# Side-chain replacements in a nanobody against a cupin domain protein

The site on this cupin domain protein from Egicoccus halophilus posed a problem of mixed chemistry. One helix presented glutamates and a glutamine beside aliphatic side chains, while the nearby strand and loops, rich in proline and threonine, offered small nonpolar surfaces and exposed backbone. A binder had to cover the hydrophobic patches while satisfying the polar groups between them.

Target sequence: MPFRGSDRDGTRQSGAHMNEQASSNPNVDERTPTPPVDLQEVGTQLMEEARGHDSGRAALTLTPTGGGPLKQTLLALCAGQGLAEHPSPGPATIQVLTGVGTLTSGGDELRLTPGSWAPVPLDRHAVSAEEDLLALLTVVPGTR

Starting nanobody (VHH): EVQLVESGGGLVQAGGSLRLSCVASGITLNRFMMAWYRQPPGNERDWVATIVLNLIKQADSVKGRFTVSRDNAKNTLYLQMNSLEPEDTATYYCWDNLSNIWGQGTLVTVSS

Predicted structure:
């Protein structure tokens, strides 16, 4: 059972503690919203970047630093390429937008197709692309 | 320390042009979603334009008149404003999505 925050003896300013203040406020009362981003359109550009890299991959972090623990990253992998085996930094999911790939963990393989959503194991895992793969990774990294 | 600094504002007559610059330090601009906003006197900040990778989107009110570009070697975002109208009078801000940081703004005044 991993400990997080809740186990520290360090006195917290409980009460008003919360990240709300730090991340929160490009004051909605003081600006109009940024228009939504079309991930298919961005993904097409990101795949072009991936094709230009020797690794055949590119990634784009979508979530701001300091906006809270949630991280979302758009990942482009050219067919035949992938991410080498590595542990997840925290609870995570993968959602496929286009293409076909495989999530591998512990000897098990799960095929990913457009519209697939899968939890990513905390243990070591790998992702490979059978077809040019565009996927959205979501993770909440461990605080410790 | 991460900072964004806008420059290039000033007084210009209607029909004129200005180019605004936003210089970043402490971060690299080449991958992040960035945007230009403007705040007319007494109003909220209105979205003007966004750049993500090489994709550029602009508010309808400035489409065809304003152009966004980025020079990664200089870590600078630009807003080229042409055919300026008095309604373009505002303090212009750049914003970086990933750091969630704003610049201090640069004032553009368009006189009739």
């Amino acid at each position: 059972m991993p400990f997080r925050g809740s186990d520290r003896d360090g006195t917290r300013q409980s009460g008003a503690h919360m990240n709300e203040q730090a991340s929160s406020n490009p004051n909605v009362d003081e600006r109009t919203p940024t228009p939504p981003v079309d991930l298919q359109e961005v993904g097409t550009q990101l795949m072009e970047e991936a094709r230009g890299h020797d690794s055949g991959r590119a990634a784009l972090t979508l979530t701001p630093t300091g906006g809270g623990p949630l991280k979302q990253t758009l990942l482009a992998l050219c067919a035949g390429q992938g991410l080498a085996e590595h542990p997840s930094p925290g609870p995570a999911t993968i959602q496929v937008l286009t293409g076909v790939g495989t999530l591998t963990s512990g000897g098990d393989e799960l095929r990913l197709t457009p519209g697939s959503w899968a939890p990513v194991p905390l243990d070591r895992h790998a992702v490979s692309a059978e077809e040019d793969l565009l996927a959205l990774l979501t993770v909440v990294p461990g605080t410790r | 320390e991460v900072q964004l600094v806008e420059s290039g504002g000033g007084l210009v007559q209607a029909g004129g042009s200005l180019r605004l610059s936003c210089v970043a330090s402490g971060i690299t601009l080449n991958r992040f979603m960035m945007a230009w906003y403007r705040q007319p006197p007494g109003n909220e900040r209105d979205w003007v334009a966004t750049i993500v990778l090489n994709l550029i989107k602009q508010a309808d009110s400035v489409k065809g008149r304003f152009t966004v570009s980025r020079d990664n070697a200089k870590n600078t975002l630009y807003l080229q404003m042409n055919s300026l109208e008095p309604e373009d009078t505002a303090t212009y801000y750049c914003w970086d999505n990933l750091s969630n940081i704003w610049g201090q703004g640069t004032l553009v005044t368009v006189s009739s």

Residues were numbered sequentially along each chain, without an antibody numbering scheme. All structures and effects came from computational prediction, and real binding may differ.

In the starting model, the nanobody's CDR1 and CDR2 faced the target helix, CDR3 lay against target T61 to T65, and the framework held the target loop from E30 to P35. Each mutant was compared with the parent sequence, meaning the best design at that point.

## L53->P + S99->K

The L53->P + S99->K mutant scored far below the parent sequence and could not be placed reliably on the target. Binder L53, in CDR2, had rested on target Q45, L46 and L60, while S99 in CDR3 only grazed target T65. Proline may have shortened that hydrophobic reach or distorted the loop, although its effect could not be separated from that of the lysine.

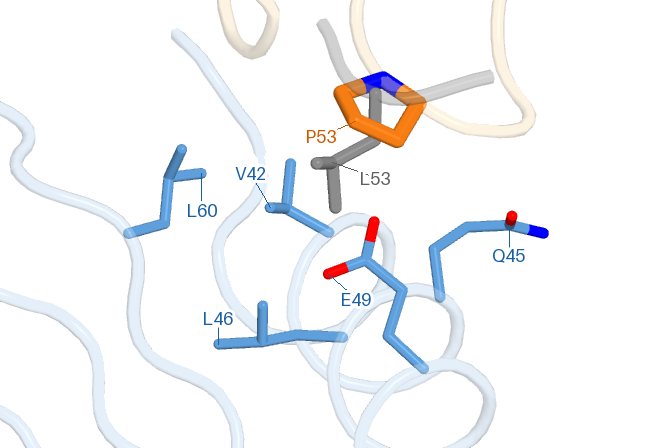
L53->P laid onto the parent's pose near target Q45, L46 and L60, with the old side chain gray, the new one orange and target residues blue, as in all close-ups. Dashes in these pictures mark polar contacts in a single prediction; the discussion ignores those that don't recur across predictions.

## T50->D + L55->M

With T50->D + L55->M, predicted affinity fell steeply, and no dependable complex emerged. In CDR2, T50 had lightly touched target T34, and L55 had covered target E41, V42 and Q45. Aspartate may have been costly to desolvate at the interface, or flexible methionine may have fitted the helix less well.

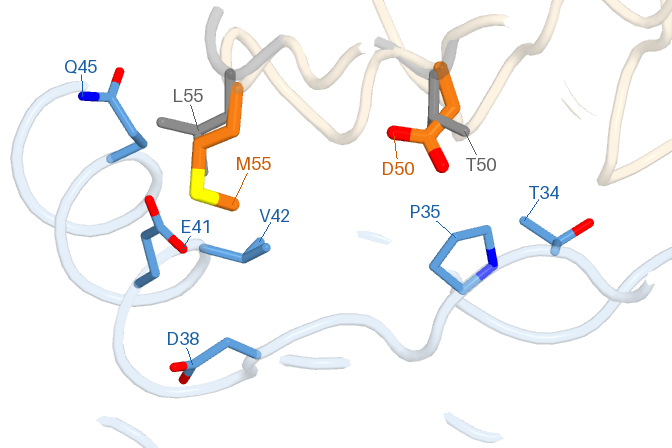
T50->D + L55->M superimposed on the parent's pose, with target T34, E41, V42 and Q45.

## R31->D

The single replacement R31->D was predicted to diminish binding sharply. Binder R31, in CDR1, had formed a salt bridge with target E49 and a hydrogen bond to the backbone of target A59. Aspartate could supply neither and would bring negative charge toward the glutamate, which plausibly explained why the model found no settled arrangement.

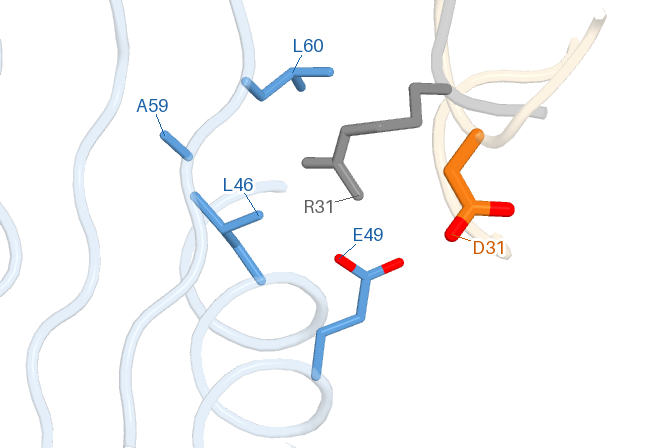
R31->D laid onto the parent's pose beside target E49 and A59.

## R31->Y + V52->M + N97->V + L98->Q

The modelled interaction became much weaker with R31->Y + V52->M + N97->V + L98->Q, and the binder's position was uncertain. Tyrosine removed the charge that had paired with target E49, and methionine lengthened a side chain that had sat against target V42. In CDR3, N97 had only skimmed target L62 to P64, but L98 had lain across target T61, P64 and T65, a surface that polar glutamine might suit poorly. No single replacement could be blamed.

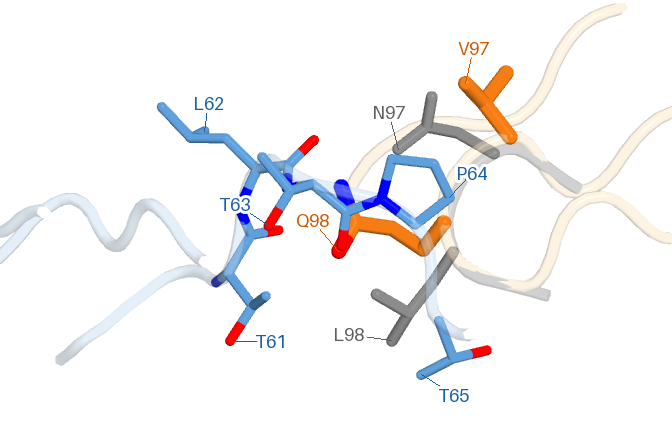
N97->V and L98->Q overlaid on the parent's pose along target T61 to T65.

## V52->I + K57->H + W95->Y + L98->Y

The mutant V52->I + K57->H + W95->Y + L98->Y scored below the parent sequence, without a trustworthy binding geometry. Histidine, mostly neutral, was a poor stand-in for binder K57 in its salt bridge with target E41. Larger side chains at 52 and 98 may also have crowded target V42 and the P64 loop, respectively. Binder W95 had made only glancing contact with target R31 and T34.

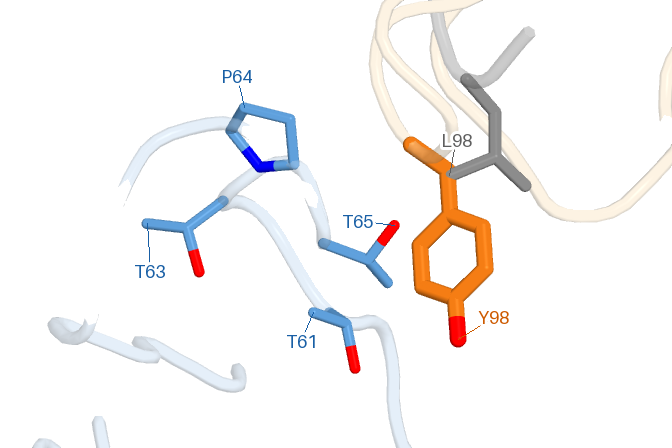
L98->Y shown with target T61, T63, P64 and T65.

## R31->E + V52->Q + K57->V + L98->A

R31->E + V52->Q + K57->V + L98->A was expected to reduce affinity greatly, and its docking remained unresolved. The binder gave up the positive charges that had paired with target E49 and E41, and gained an acid near E49. Glutamine placed a polar group by target V42, while alanine removed most of the side chain lying on the P64 loop. Any of these could have contributed.

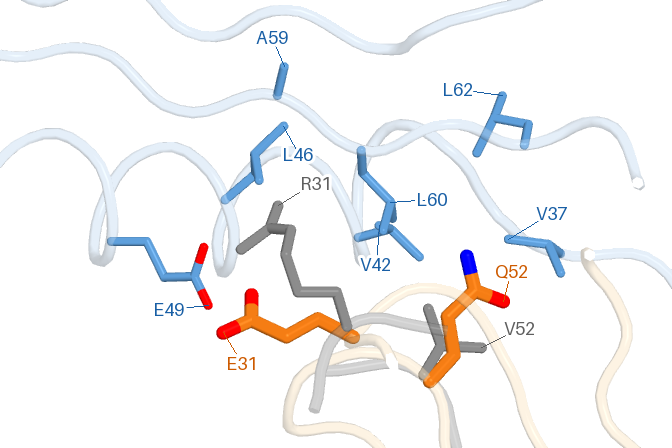
R31->E and V52->Q laid onto the parent's pose near target V42, L46 and E49.

## L55->V + L98->I

Predicted affinity rose with L55->V + L98->I, and this mutant became the parent sequence. Binder V55 still covered target E41 and V42 but no longer reached Q45. Binder I98 kept the packing against target P64 and the hydrogen bond between its backbone and that of T65, while packing on T61 and T65 receded. The contacts therefore did not explain the gain. Beta-branched side chains may have steadied the loops, but neither replacement was tested alone.

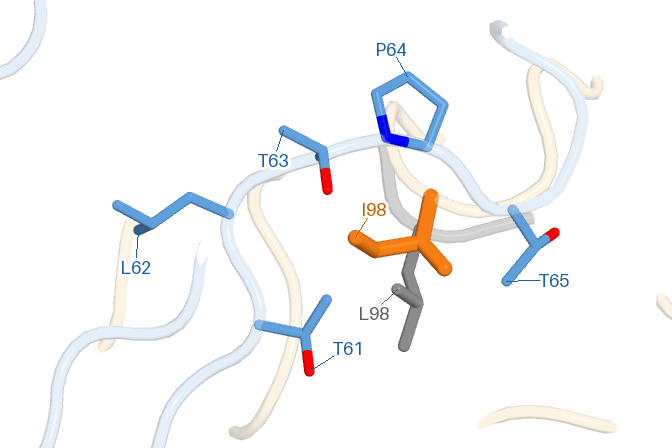
L98->I beside target T61, P64 and T65, with the old binder laid onto the new pose.

## R31->T + L53->F

R31->T + L53->F scored well below the new parent sequence, and the model could not locate the binder with confidence. Binder R31 had engaged target E49, A59 and L60, a span probably too long for threonine. Binder L53 had nestled among target V42, Q45, L46 and L60, where a rigid phenyl ring may have been too bulky.

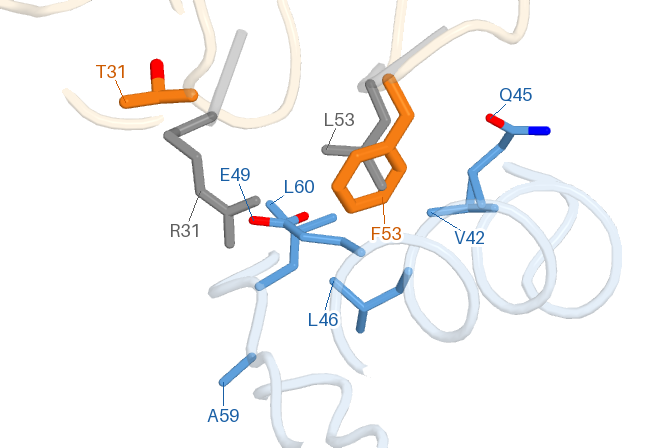
R31->T + L53->F superimposed on the parent's pose, with target V42, Q45, L46, E49 and L60.

## R31->I

On its own, R31->I made the modelled interaction far weaker and left no credible pose. Isoleucine could in principle have preserved the arginine's packing on target L60, but it offered no hydrogen bond donor to target E49 or the A59 backbone. Hydrophobic contact alone appeared insufficient here.

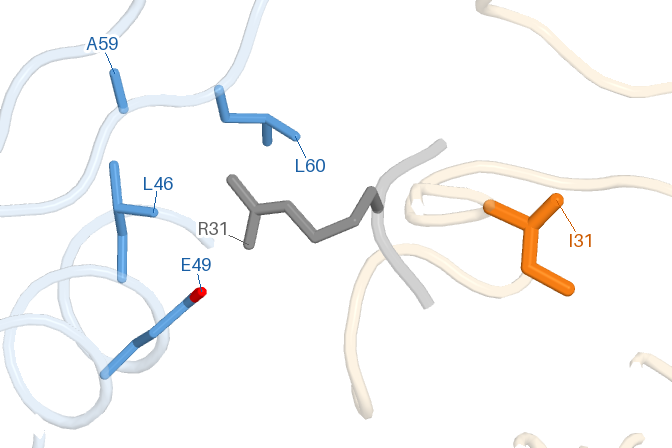
R31->I laid onto the parent's pose near target E49, A59 and L60.

## R31->D

Introduced into the parent sequence carrying V55 and I98, R31->D again caused a large fall in predicted affinity. The complex was once more poorly defined. Those replacements evidently could not offset the loss of the arginine's contacts and the likely repulsion between aspartate and target E49.

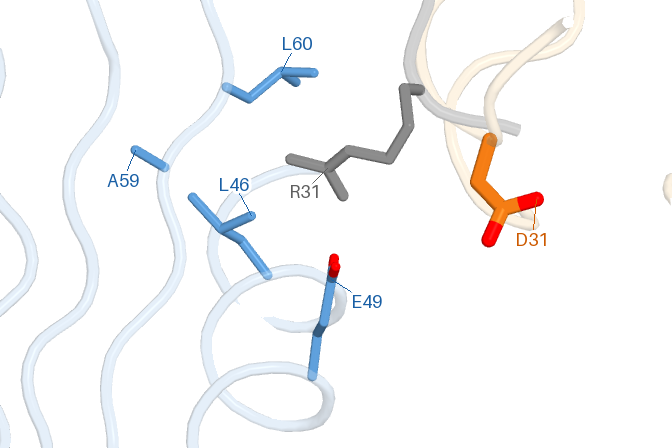
R31->D overlaid on the parent's pose, with target L46, E49, A59 and L60.

## I101->M

I101->M left predicted affinity essentially unchanged, and the parent sequence was retained. Neither isoleucine nor methionine at this CDR3 position touched the target consistently. Although the pose shifted, exchanging hydrophobic side chains outside the contact surface seemed to matter little.

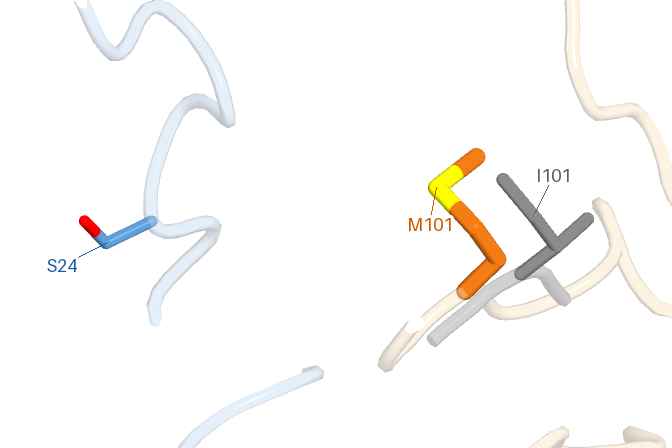
I101->M shown with target S24.

## N97->H

The replacement N97->H was predicted to boost binding and was carried forward. Where asparagine had only brushed target L62 and P64, histidine formed a hydrogen bond to the L62 backbone and rested against P64. Its imidazole, both polar and flat, seemed well suited to exposed backbone beside a proline ring. Elsewhere, binder M33 moved from target V37 to L62, and binder E44 came near the like-charged target E30, neither of which cancelled the benefit.

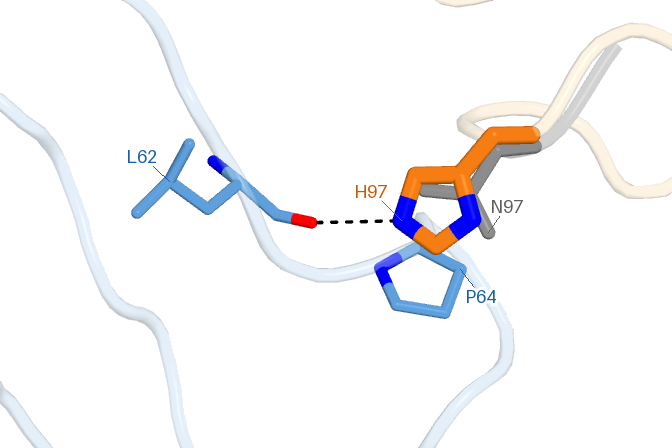
N97->H beside target L62 and P64.

## R31->M + V55->Y

R31->M + V55->Y scored below the parent sequence. Methionine made only slight contact with target E49, A59 and L60, without the arginine's polar bonds. Tyrosine kept target E41 and V42, reached V37 and hydrogen-bonded to the D38 backbone. However, the pose shifted: binder L53 left target V42, and binder K57 traded its salt bridge with target E41 for a hydrogen bond to the P36 backbone. The tyrosine's wider reach apparently did not make up for these losses.

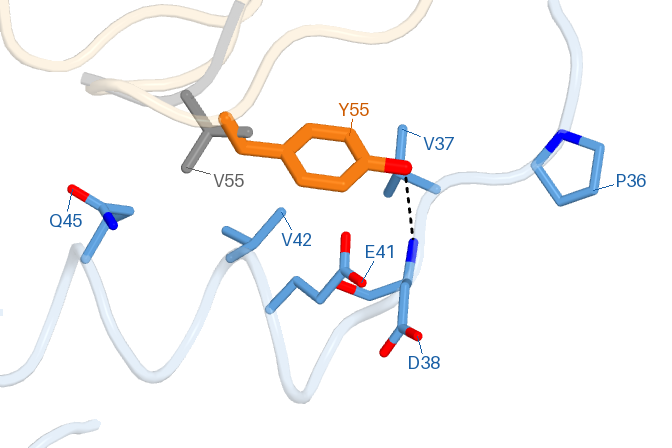
V55->Y among target V37, D38, E41 and V42.

## R31->N + L53->V + N54->K + N100->D

The modelled interaction grew stronger with R31->N + L53->V + N54->K + N100->D, which became the parent sequence. Binder N31 hydrogen-bonded to target E49 in place of the salt bridge, so a neutral donor could serve here, at least in this combination. V53 lay against target Q45, L46 and E49, giving up V42 and L60. K54 kept the packing on target Q45 but lost the asparagine's hydrogen bond, and position 100 had no lasting contact before or after.

Binder M33 also moved from target L62 to T34 and V37, and binder E44 lost its unfavorable charge contact with target E30. Binder I98 lost a hydrogen bond to target T65, though their backbones stayed paired. The smaller side chains at 31 and 53 may have fitted well together, but the gain belonged to the set.

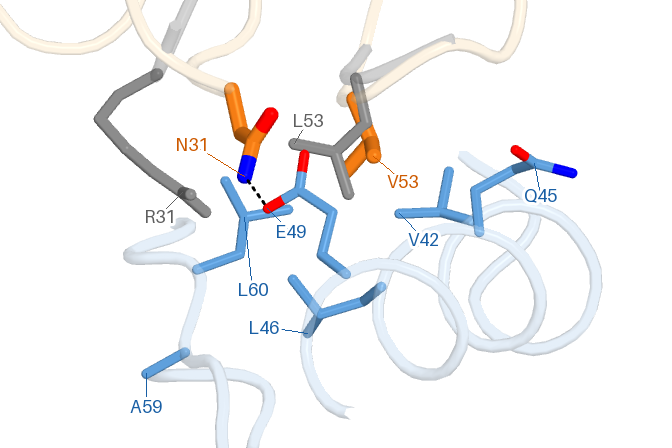
R31->N and L53->V with target Q45, L46, E49 and L60.

## M33->E + K54->N

M33->E + K54->N was expected to reduce affinity substantially. The binder adopted a different pose, in which E33 hydrogen-bonded to target H86, and N54 left target Q45 for T65 and K71. Asparagine at 54 had been compatible with the original site in earlier designs. Suspicion therefore fell mainly on the glutamate, which put a charge where methionine had covered target T34 and V37, although this replacement was not isolated.

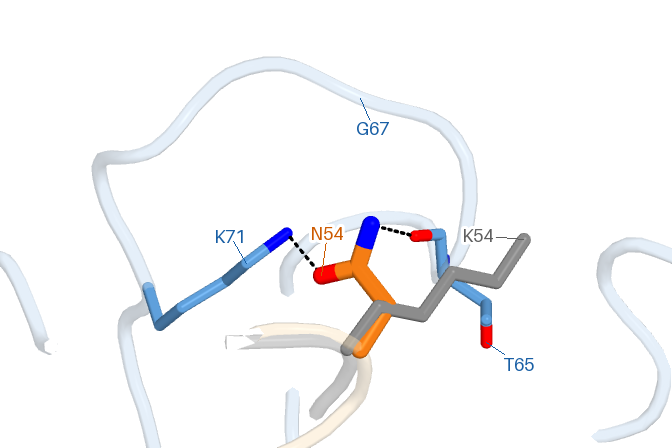
K54->N near target T65 and K71, with the old binder laid onto the new pose.

## K54->W

Predicted affinity fell markedly with K54->W. Tryptophan retained the packing on target Q45 and added a hydrogen bond to target E49. Binder N31, however, lost its own bond to E49, and binder M33 slipped from target T34 and V37 to L62. The large indole seemed to compete for the glutamate and unsettle CDR1, costing more than its new bond provided.

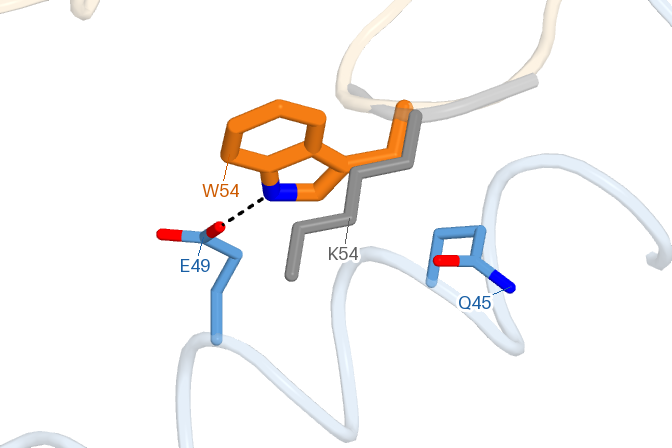
K54->W beside target Q45 and E49, with the old binder laid onto the new pose.

## N31->H + F32->L + W95->L + I98->V

N31->H + F32->L + W95->L + I98->V scored far below the parent sequence. Histidine did not maintain the bond to target E49, binder L32 lost the phenylalanine's faint contact with target L60 and T61, and L95 merely grazed target R31, against which tryptophan had packed. V98 preserved the contacts with target T61 and T65. As the pose shifted, binder M33 and W47 left target T34, and binder H97 lost its bond to the target L62 backbone. The damage appeared to be spread across the interface.

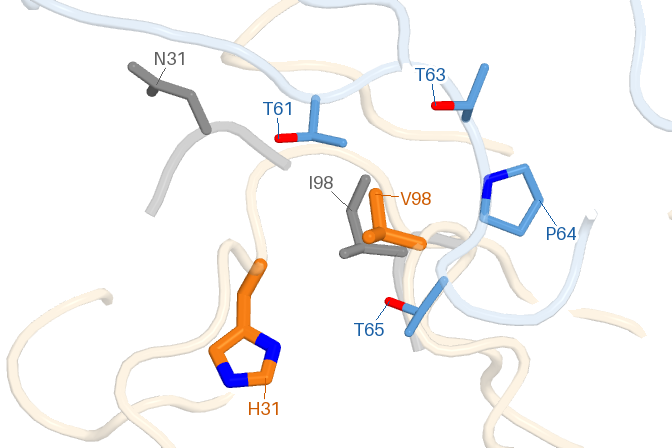
N31->H and I98->V, with target T61, P64 and T65 drawn and the old binder laid onto the new pose.

## Final design and preferences of the site

The best design carried R31->N + L53->V + N54->K + L55->V + N97->H + L98->I + N100->D. It scored far above the starting nanobody, and its interface was predicted with confidence.

Final sequence: EVQLVESGGGLVQAGGSLRLSCVASGITLNNFMMAWYRQPPGNERDWVATIVVKVIKQADSVKGRFTVSRDNAKNTLYLQMNSLEPEDTATYYCWDHISDIWGQGTLVTVSS

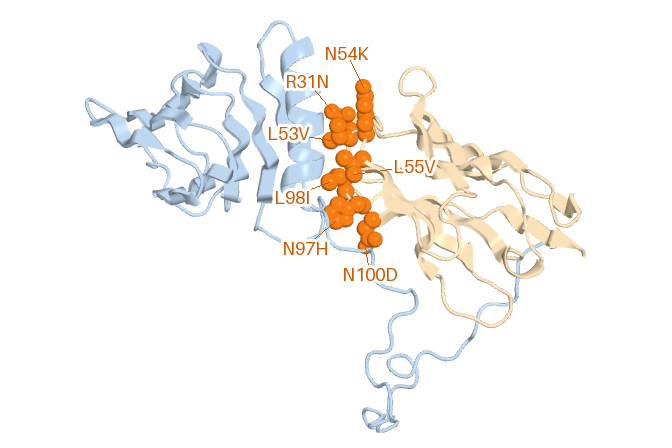
The final complex, with the target pale blue, the binder pale orange and the side chains that differ from the start as orange spheres.

At the target helix, the predictions favored a hydrogen bond donor at binder position 31 facing E49, either arginine or, with its accompanying replacements, asparagine. They favored compact aliphatic side chains at binder 52, 53 and 55 over target V42, Q45 and L46, with lysine at 54 on target Q45 and at 57 paired with target E41.

Along the target's strand and loops, the models preferred binder H97 against L62 and P64, an aliphatic residue at 98 with its backbone paired to T65, and M33 over T34 and V37. Binder Y37, E44, R45, W47 and W102 held the target loop from E30 to P35, joined by W95 on target R31. These framework residues were never varied, so their alternatives remained unknown.

The predictions argued against acidic or purely hydrophobic side chains at binder 31 and against tryptophan at 54. More tentatively, because they were tested only in combinations, they disfavored proline at 53, aromatic rings at 53 or 55, acids at 33 or 50, and loss of the positive charge at 57.